Target, a ThiS family protein from Candidatus Methanoperedenaceae: MKVKINYDYSQQALLGKEDEVEVAENTTLGELLAQIDARIIEIGEKKNIDVSGLYMLRNEELGCIVAINKKPPENLLKYKLQNGDEIDIVFGFCGG

Starting design, a 64-residue minibinder: PEEEIVIEDGITYTLWFMEKSNGNYYYLIVDDNGDVGAKLYRKEPQRPPAREVVRMFRAYKAAQ

Predicted complex (target, then binder):
């Protein structure tokens, strides 16, 4: 099945604006983010750059904010992805 | 989660107030173009009004 992920502005220099990702049936949000974090680590090693500020998981917990289909997620990392889901990654904005 | 609608300059913003387990909270915000943002709050004694969060989001987007 396929899902769409829109990366946070801070990630886009490394990852681009968005990806379409093919995942196995019953893949969870946590598994998807771990897979992409592994790619972030791999890219950082290949380019010899520090990418530690771009990880979405911290100690196997959610280290960013996520929207699923433009709404708050249910079950957070345990949410079972559905075909055609759109995931937005947000680290947050400063202000006030 | 609590949902709020704000209209500013003809743009519709939907916000959700989200509580975290450690007493912190955030607003998730989506505009009618599908742009998504979040504002995290720690140790705030009072929850800011949704209109204030919308104005911060608008300023953030303008700076990008």
């Amino acid at each position: 099945m396929k899902v769409k992920i829109n990366y946070d502005y801070s990630q886009q220099a490394l990852l681009g604006k968005e990806d379409e990702v093919e995942v196995a049936e019953n893949t969870t949000l946590g598994e998807l983010l771990a897979q992409i974090d592994a790619r972030i680590i791999e890219i950082g090693e290949k380019k010899n750059i520090d990418v530690s500020g771009l990880y979405m998981l911290r100690n196997e917990e959610l280290g960013c904010i996520v929207a699923i289909n433009k709404k708050p997620p249910e079950n957070l990392l345990k949410y079972k992805l559905q075909n055609g889901d759109e995931i937005d990654i947000v680290f947050g904005f400063c202000g006030g | 989660p609590e949902e709020e609608i704000v209209i500013e300059d003809g743009i519709t913003y939907t916000l959700w107030f989200m509580e975290k387990s450690n007493g912190n909270y955030y607003y998730l915000i989506v505009d009618d173009n599908g742009d998504v943002g979040a504002k995290l709050y720690r140790k705030e004694p009072q929850r800011p009004p949704a209109r204030e969060v919308v104005r911060m989001f608008r300023a953030y987007k303008a700076a990008q």

The site consists of the target's strand residues Ile65, Ala67, Asp88 and Val90, a loop from Lys70 to Pro72, and the tail from Phe91 to Gly96. The binder lays its sheet across the strands and loop, and its fourth strand makes a backbone hydrogen bond from Ala38 to target Phe93. Met56, Phe57 and Tyr60 of the binder's helix gather around that same phenylalanine, while its last residue, Gln64, reaches target Tyr9.

All structures and binding outcomes here are computational estimates, and none has been measured. Each variant is built on and compared with the template, meaning the best design so far.

## Variant 1: Y26Q and L40M

With Y26Q and L40M, the binder is predicted to hold more loosely than the starting design. Binder Tyr26 on strand 3 and Leu40 on strand 4 both rest against target Ile65. Their replacements still do, and binder Leu28 joins them, so lost contacts don't explain the result. Polar glutamine and flexible methionine may simply make a poorer cover for an isoleucine.

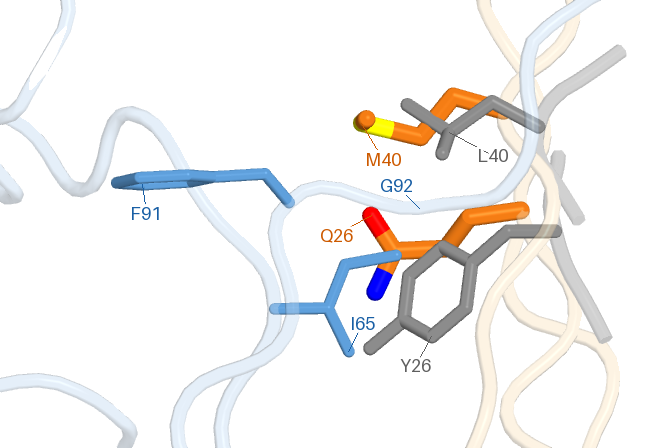
Y26Q and L40M beside target Ile65, Phe91 and Gly92, with old side chains in gray, new ones in orange and target residues in blue. In every panel, a dashed line is a polar contact in that particular model; the text follows the consensus of the predictions, so the two can differ.

## Variant 2: W16M and V36K

For W16M with V36K, the computed call is far worse. In the template, Trp16 on strand 2 covers target Lys71 and Pro72, and Val36 on strand 4 meets target Asp88 and Val90. The variant cannot be placed reliably on the target. A lysine might seem a natural partner for Asp88, but it also brings charge toward Val90 and Lys70. That could be the cost, as could losing the broad tryptophan ring.

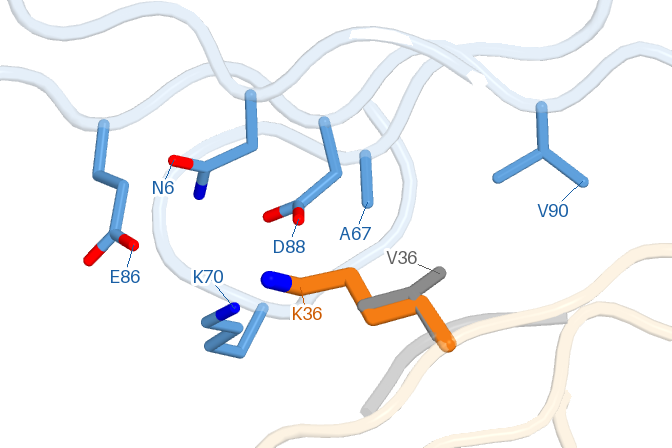
V36K laid onto the template's pose, among target residues including Lys70, Asp88 and Val90.

## Variant 3: V36D and L40K

Try V36D with L40K, and modelled binding drops sharply. Binder Asp36 forms a salt bridge with target Lys70 but sits close to the like charge of Asp88. Binder Lys40 keeps the Ile65 contact and hydrogen-bonds to the target backbone at Gly63 and Phe91. The new polar interactions probably fail to repay the repulsion and the cost of taking charged groups out of water.

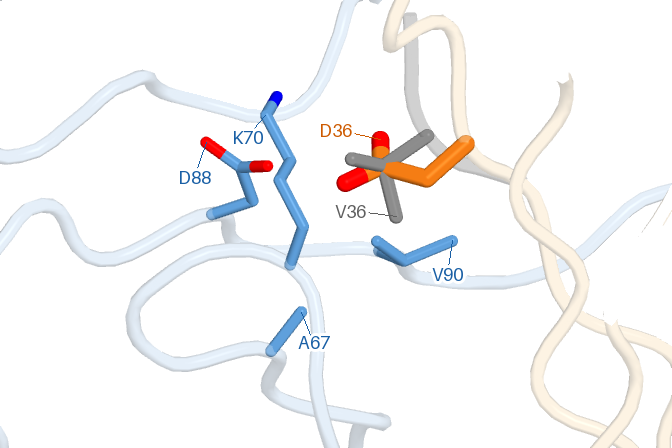
V36D with target Ala67, Lys70, Asp88 and Val90.

## Variant 4: I5T and P45E

The I5T and P45E variant is expected to bind the target better. Position 5 is on the binder's first strand and position 45 is in a loop, and neither keeps up a contact with the target before or after. Elsewhere, binder Ile29 now meets target Phe93. The benefit may be indirect, through how the binder folds or settles, and cannot be assigned to either change. Both go into the template.

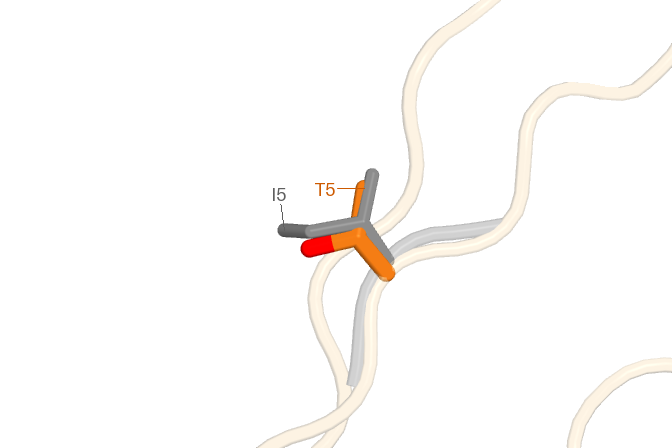
I5T, with no target residue near enough to draw.

## Variant 5: L28I and V30R

In the L28I and V30R mutant, predicted binding is greatly diminished. Both positions are on binder strand 3, where Leu28 lies against target Ala67 and Pro72, and Val30 against Lys70. No dependable arrangement emerges for the variant. Arginine would put a long, positive side chain next to a lysine, and isoleucine branches closer to the backbone than leucine, so either could spoil the fit.

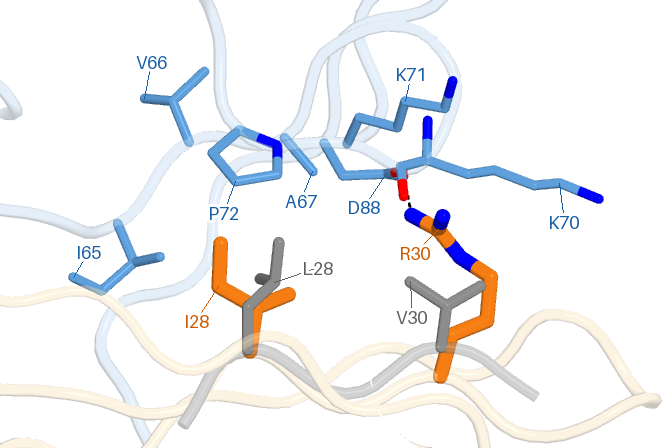
L28I and V30R with target residues including Ala67, Lys70 and Pro72.

## Variant 6: V36L and Q64K

V36L with Q64K gives a binder predicted to be much looser than the template. Leu36 still touches target Asp88 but trades Val90 for Ala67 and Lys70, while Lys64 only grazes target Tyr9. Binder Val30 loses Lys70 and Ile29 loses Phe93, although Leu40 and Met56 gain contacts. The longer leucine may crowd its neighbour Val30, but the weakened Tyr9 contact could matter too.

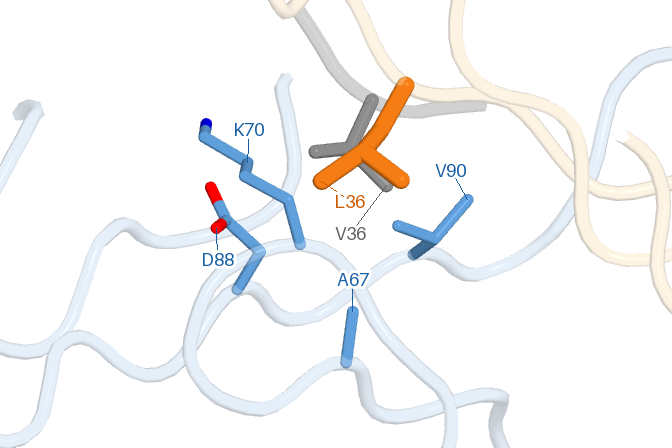
V36L among target Ala67, Lys70, Asp88 and Val90.

## Variant 7: Y26F and A38M

The prediction for Y26F with A38M comes out far worse. Binder Phe26 stays on target Ile65 without its hydroxyl. On strand 4, Met38 keeps alanine's contacts with target Ile65 and Val90 and its backbone bond to Phe93, and extends to Phe91 and Gly92. Meanwhile, binder Ile29 comes away from Phe93. The added bulk plausibly disturbs how the target's tail lies, even though the side chain touches more of it.

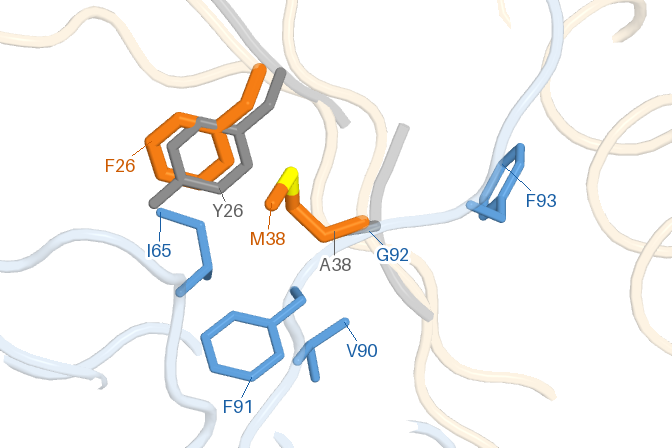
A38M and Y26F with target Ile65 and Val90 through Phe93.

## Variant 8: A38R and V53W

Put in A38R and V53W, and computed binding falls steeply. Binder Ala38 sits where the two backbones meet, flanked by target Ile65 and Val90, while Val53 in the helix only brushes Phe93. The variant has no trustworthy placement to inspect. A large, charged arginine seems ill suited to that close, nonpolar spot, and tryptophan could also crowd Phe93.

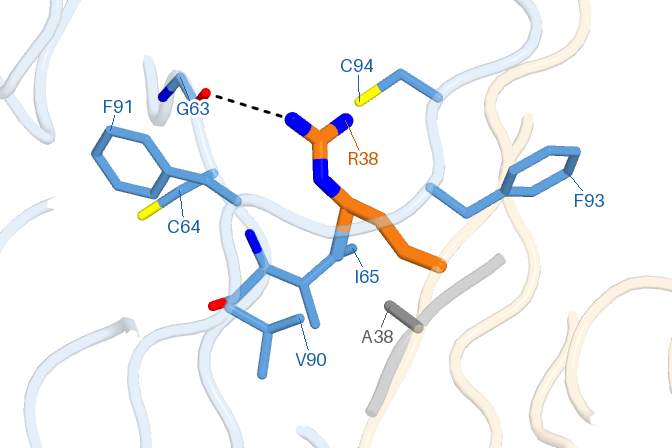
A38R with target residues including Ile65, Val90, Phe91 and Phe93.

## Variant 9: W16N and L28R

W16N and L28R are expected to leave the binder less able to bind. Trp16 and Leu28 normally share target Pro72, also reaching Lys71 and Ala67 respectively. Neither Asn16 nor Arg28 stays in touch with the target, and the binder adopts a different pose. This suggests that a nonpolar cover over the proline ring helps set the binder's position.

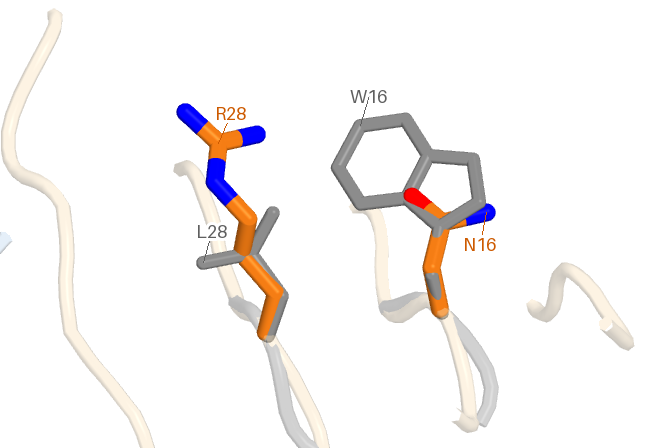
L28R and W16N, with the old binder laid onto the new pose and no target residue close enough to draw.

## Variant 10: K20D and Y27W

In the K20D and Y27W mutant, predicted binding is about preserved. Binder Lys20 on strand 2 only skims target Ile65, and aspartate gives up that marginal contact. Position 27 on strand 3 does not engage the target as either aromatic residue. Binder Leu40 picks up target Gly92 with no evident benefit. These positions appear peripheral, and the template stays as it is.

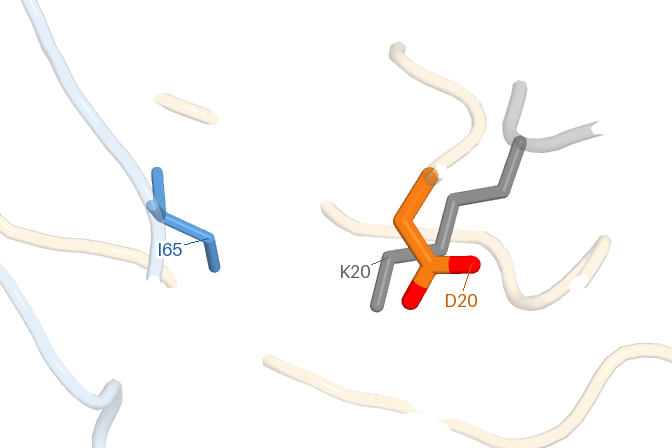
K20D near target Ile65.

## Variant 11: F17W and P48E

With F17W and P48E, the binder is predicted to be much tighter than the template. Position 17 on strand 2 has no lasting target contact in either form, and Glu48, in a binder loop, just brushes target Gly95 and Gly96. The clearer difference is at binder Leu40, which gains contact with target Ile65 and Gly92 and a backbone-to-backbone hydrogen bond with Phe93.

Removing a proline may let the loop relax, or tryptophan may adjust the binder's own packing, so that strand 4 pairs more fully with the target's tail. Neither change is tested alone, and both join the template.

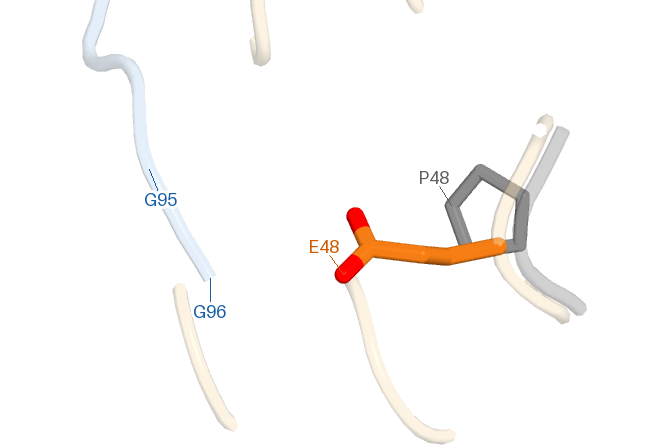
P48E near target Gly95 and Gly96.

## Variant 12: Y26L and K39Y

For Y26L with K39Y, the modelled call is worse. Binder Leu26 still meets target Ile65. On strand 4, Tyr39 lies along target Phe93, Cys94 and Gly95 but lacks lysine's hydrogen bond to the Gly95 backbone. Binder Leu40 gains a backbone bond to Gly95 while losing Gly92 and Cys94. The tail may sit less snugly, or leucine may cover Ile65 less well than a ring does.

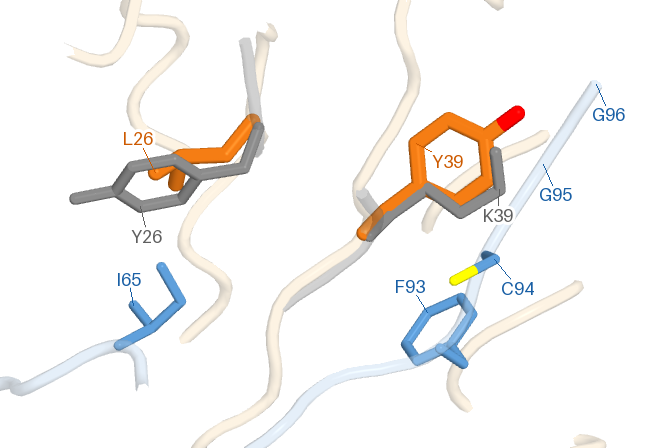
K39Y and Y26L with target Ile65 and Phe93 through Gly96.

## Variant 13: Y26L and Q64M

Pair Y26L with Q64M, and predicted binding drops. Leu26 retains target Ile65 and Met64 retains target Tyr9, so the visible losses are elsewhere. Binder Lys39 loses its hydrogen bond to Gly95, and Leu40 loses both Gly92 and its backbone bond to Phe93. Since Y26L is shared with the previous variant, Tyr26 may help support the neighbouring strand against the tail, though the partner changes leave that uncertain.

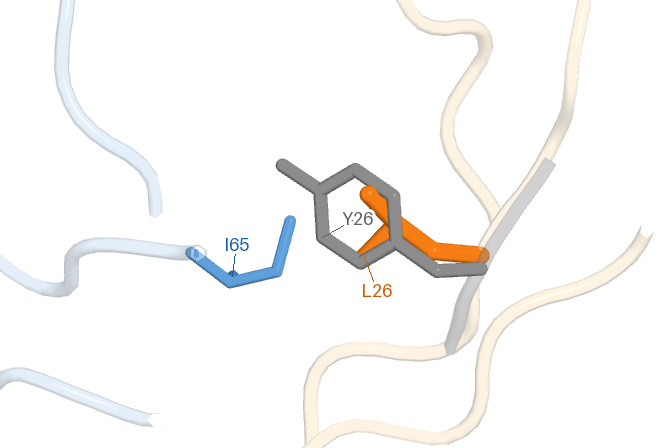
Y26L beside target Ile65.

## Variant 14: I29L and V30Y

The I29L and V30Y variant is expected to be far less able to bind. On strand 3, Leu29 keeps target Phe93. Tyr30 reaches beyond Lys70 to target Ala67 and Asp88, hydrogen-bonding to the latter. However, binder Gly34 loses its backbone hydrogen bond to Lys70, and Lys39 loses its Cys94 contact and Gly95 bond. The large ring probably makes its new contacts at the expense of the existing fit.

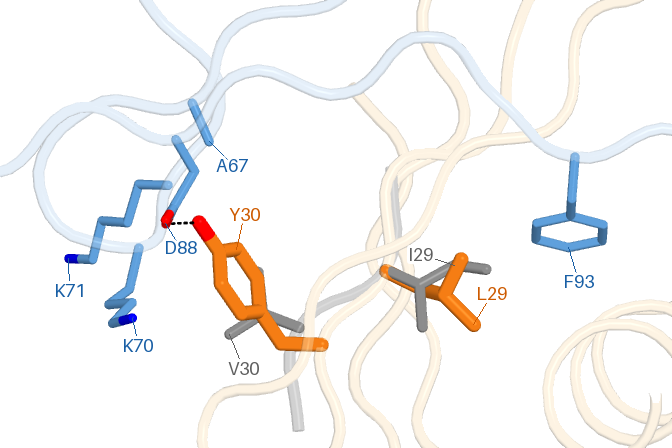
V30Y and I29L with target Ala67, Lys70, Lys71, Asp88 and Phe93.

## Variant 15: V30T and V36I

In the V30T and V36I mutant, computed binding is diminished. Threonine is close to valine in shape but swaps a methyl for a hydroxyl, and it makes only glancing contact with target Lys70. Binder Ile36 keeps target Asp88 and Val90 while adding a carbon. A reasonable reading is that position 30 needs a nonpolar surface for the lysine's hydrocarbon stem, although extra bulk at 36 may contribute.

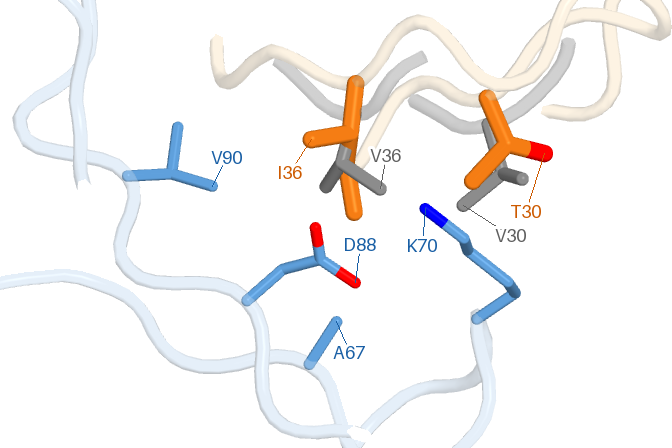
V36I and V30T with target Ala67, Lys70, Asp88 and Val90.

## Variant 16: L28N and L40F

L28N with L40F is predicted to bind much more loosely than the template. The pose shifts, and binder Asn28 no longer holds target Ala67 or Pro72. Phe40 keeps Cys94 but leaves Ile65, and its backbone bond moves from target Phe93 to Gly92. Losing the nonpolar anchor at 28, fitting a ring at 40, or both could drive this slip along the tail.

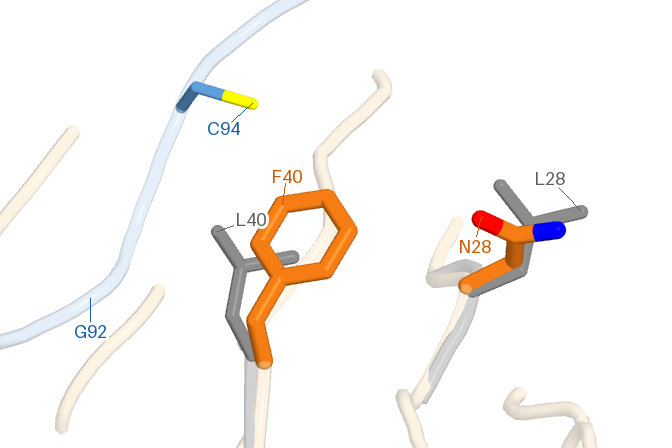
L40F and L28N with target Gly92 and Cys94, the old binder laid onto the new pose.

## Variant 17: Y26L and L28D

The computed verdict on Y26L with L28D is far worse. The binder sits differently, with Leu26 off target Ile65 and Asp28 off Ala67 and Pro72. Leu26 keeps its contact in the earlier Y26L variants, which makes aspartate the likelier cause. A short, charged side chain is costly to bury against alanine and proline.

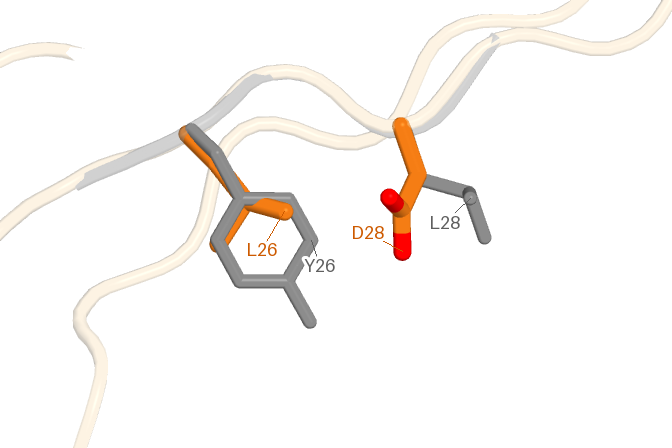
L28D and Y26L, with the old binder laid onto the new pose and no target residue within drawing range.

## Variant 18: V30D and V53L

Try V30D with V53L, and modelled binding drops a long way. In the template, Val30 leans on target Lys70 and helix residue Val53 hardly reaches Phe93. The variant settles into no convincing complex, so there is no evidence of a salt bridge to Lys70. Aspartate removes nonpolar surface and could be repelled by target Asp88, though an effect of Leu53 cannot be excluded.

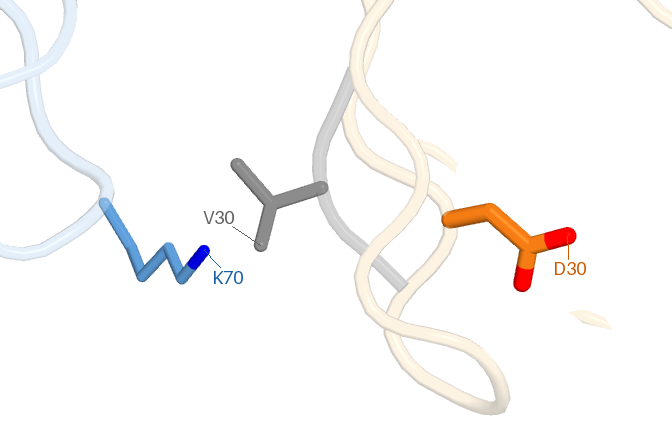
V30D beside target Lys70.

## The final design and what the predictions favor

The best design is variant 11, which carries I5T, F17W, P45E and P48E and is predicted to bind far better than the start, with a confidently modelled interface.

Its sequence: PEEETVIEDGITYTLWWMEKSNGNYYYLIVDDNGDVGAKLYRKEEQREPAREVVRMFRAYKAAQ

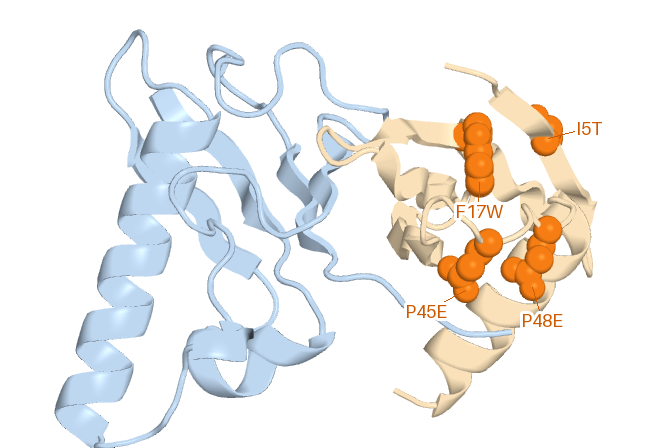
The whole final complex, with the target in pale blue, the binder in pale orange and side chains that differ from the start as orange spheres.

The predictions favor keeping the binder's largely nonpolar sheet face intact, with the gains coming from changes outside or at the edge of the interface. Because changes come in pairs, the preferences at single positions are inferences.

Around the target's Lys70 to Pro72 loop and nearby strands, the favored binder has a broad ring at Trp16, supported by Met18, a leucine at 28, and compact valines at 30 and 36, with the Gly34 backbone bonded to Lys70. Target Ile65 is best served by Tyr26 and Leu40. For the target's tail, the predictions favor a small Ala38, backbone bonds from positions 38 and 40 to Phe93, and Lys39 bonding to Gly95. Binder Ile29, Met56, Phe57 and Tyr60 give Phe93 nonpolar surroundings, and Gln64 rests on target Tyr9.

They argue against polar or charged residues at 28, charge or extra bulk at 30 and 36, and large side chains at 38. On this target, a new salt bridge or side-chain hydrogen bond is not expected to pay if it costs the close nonpolar fit or the pairing with the tail.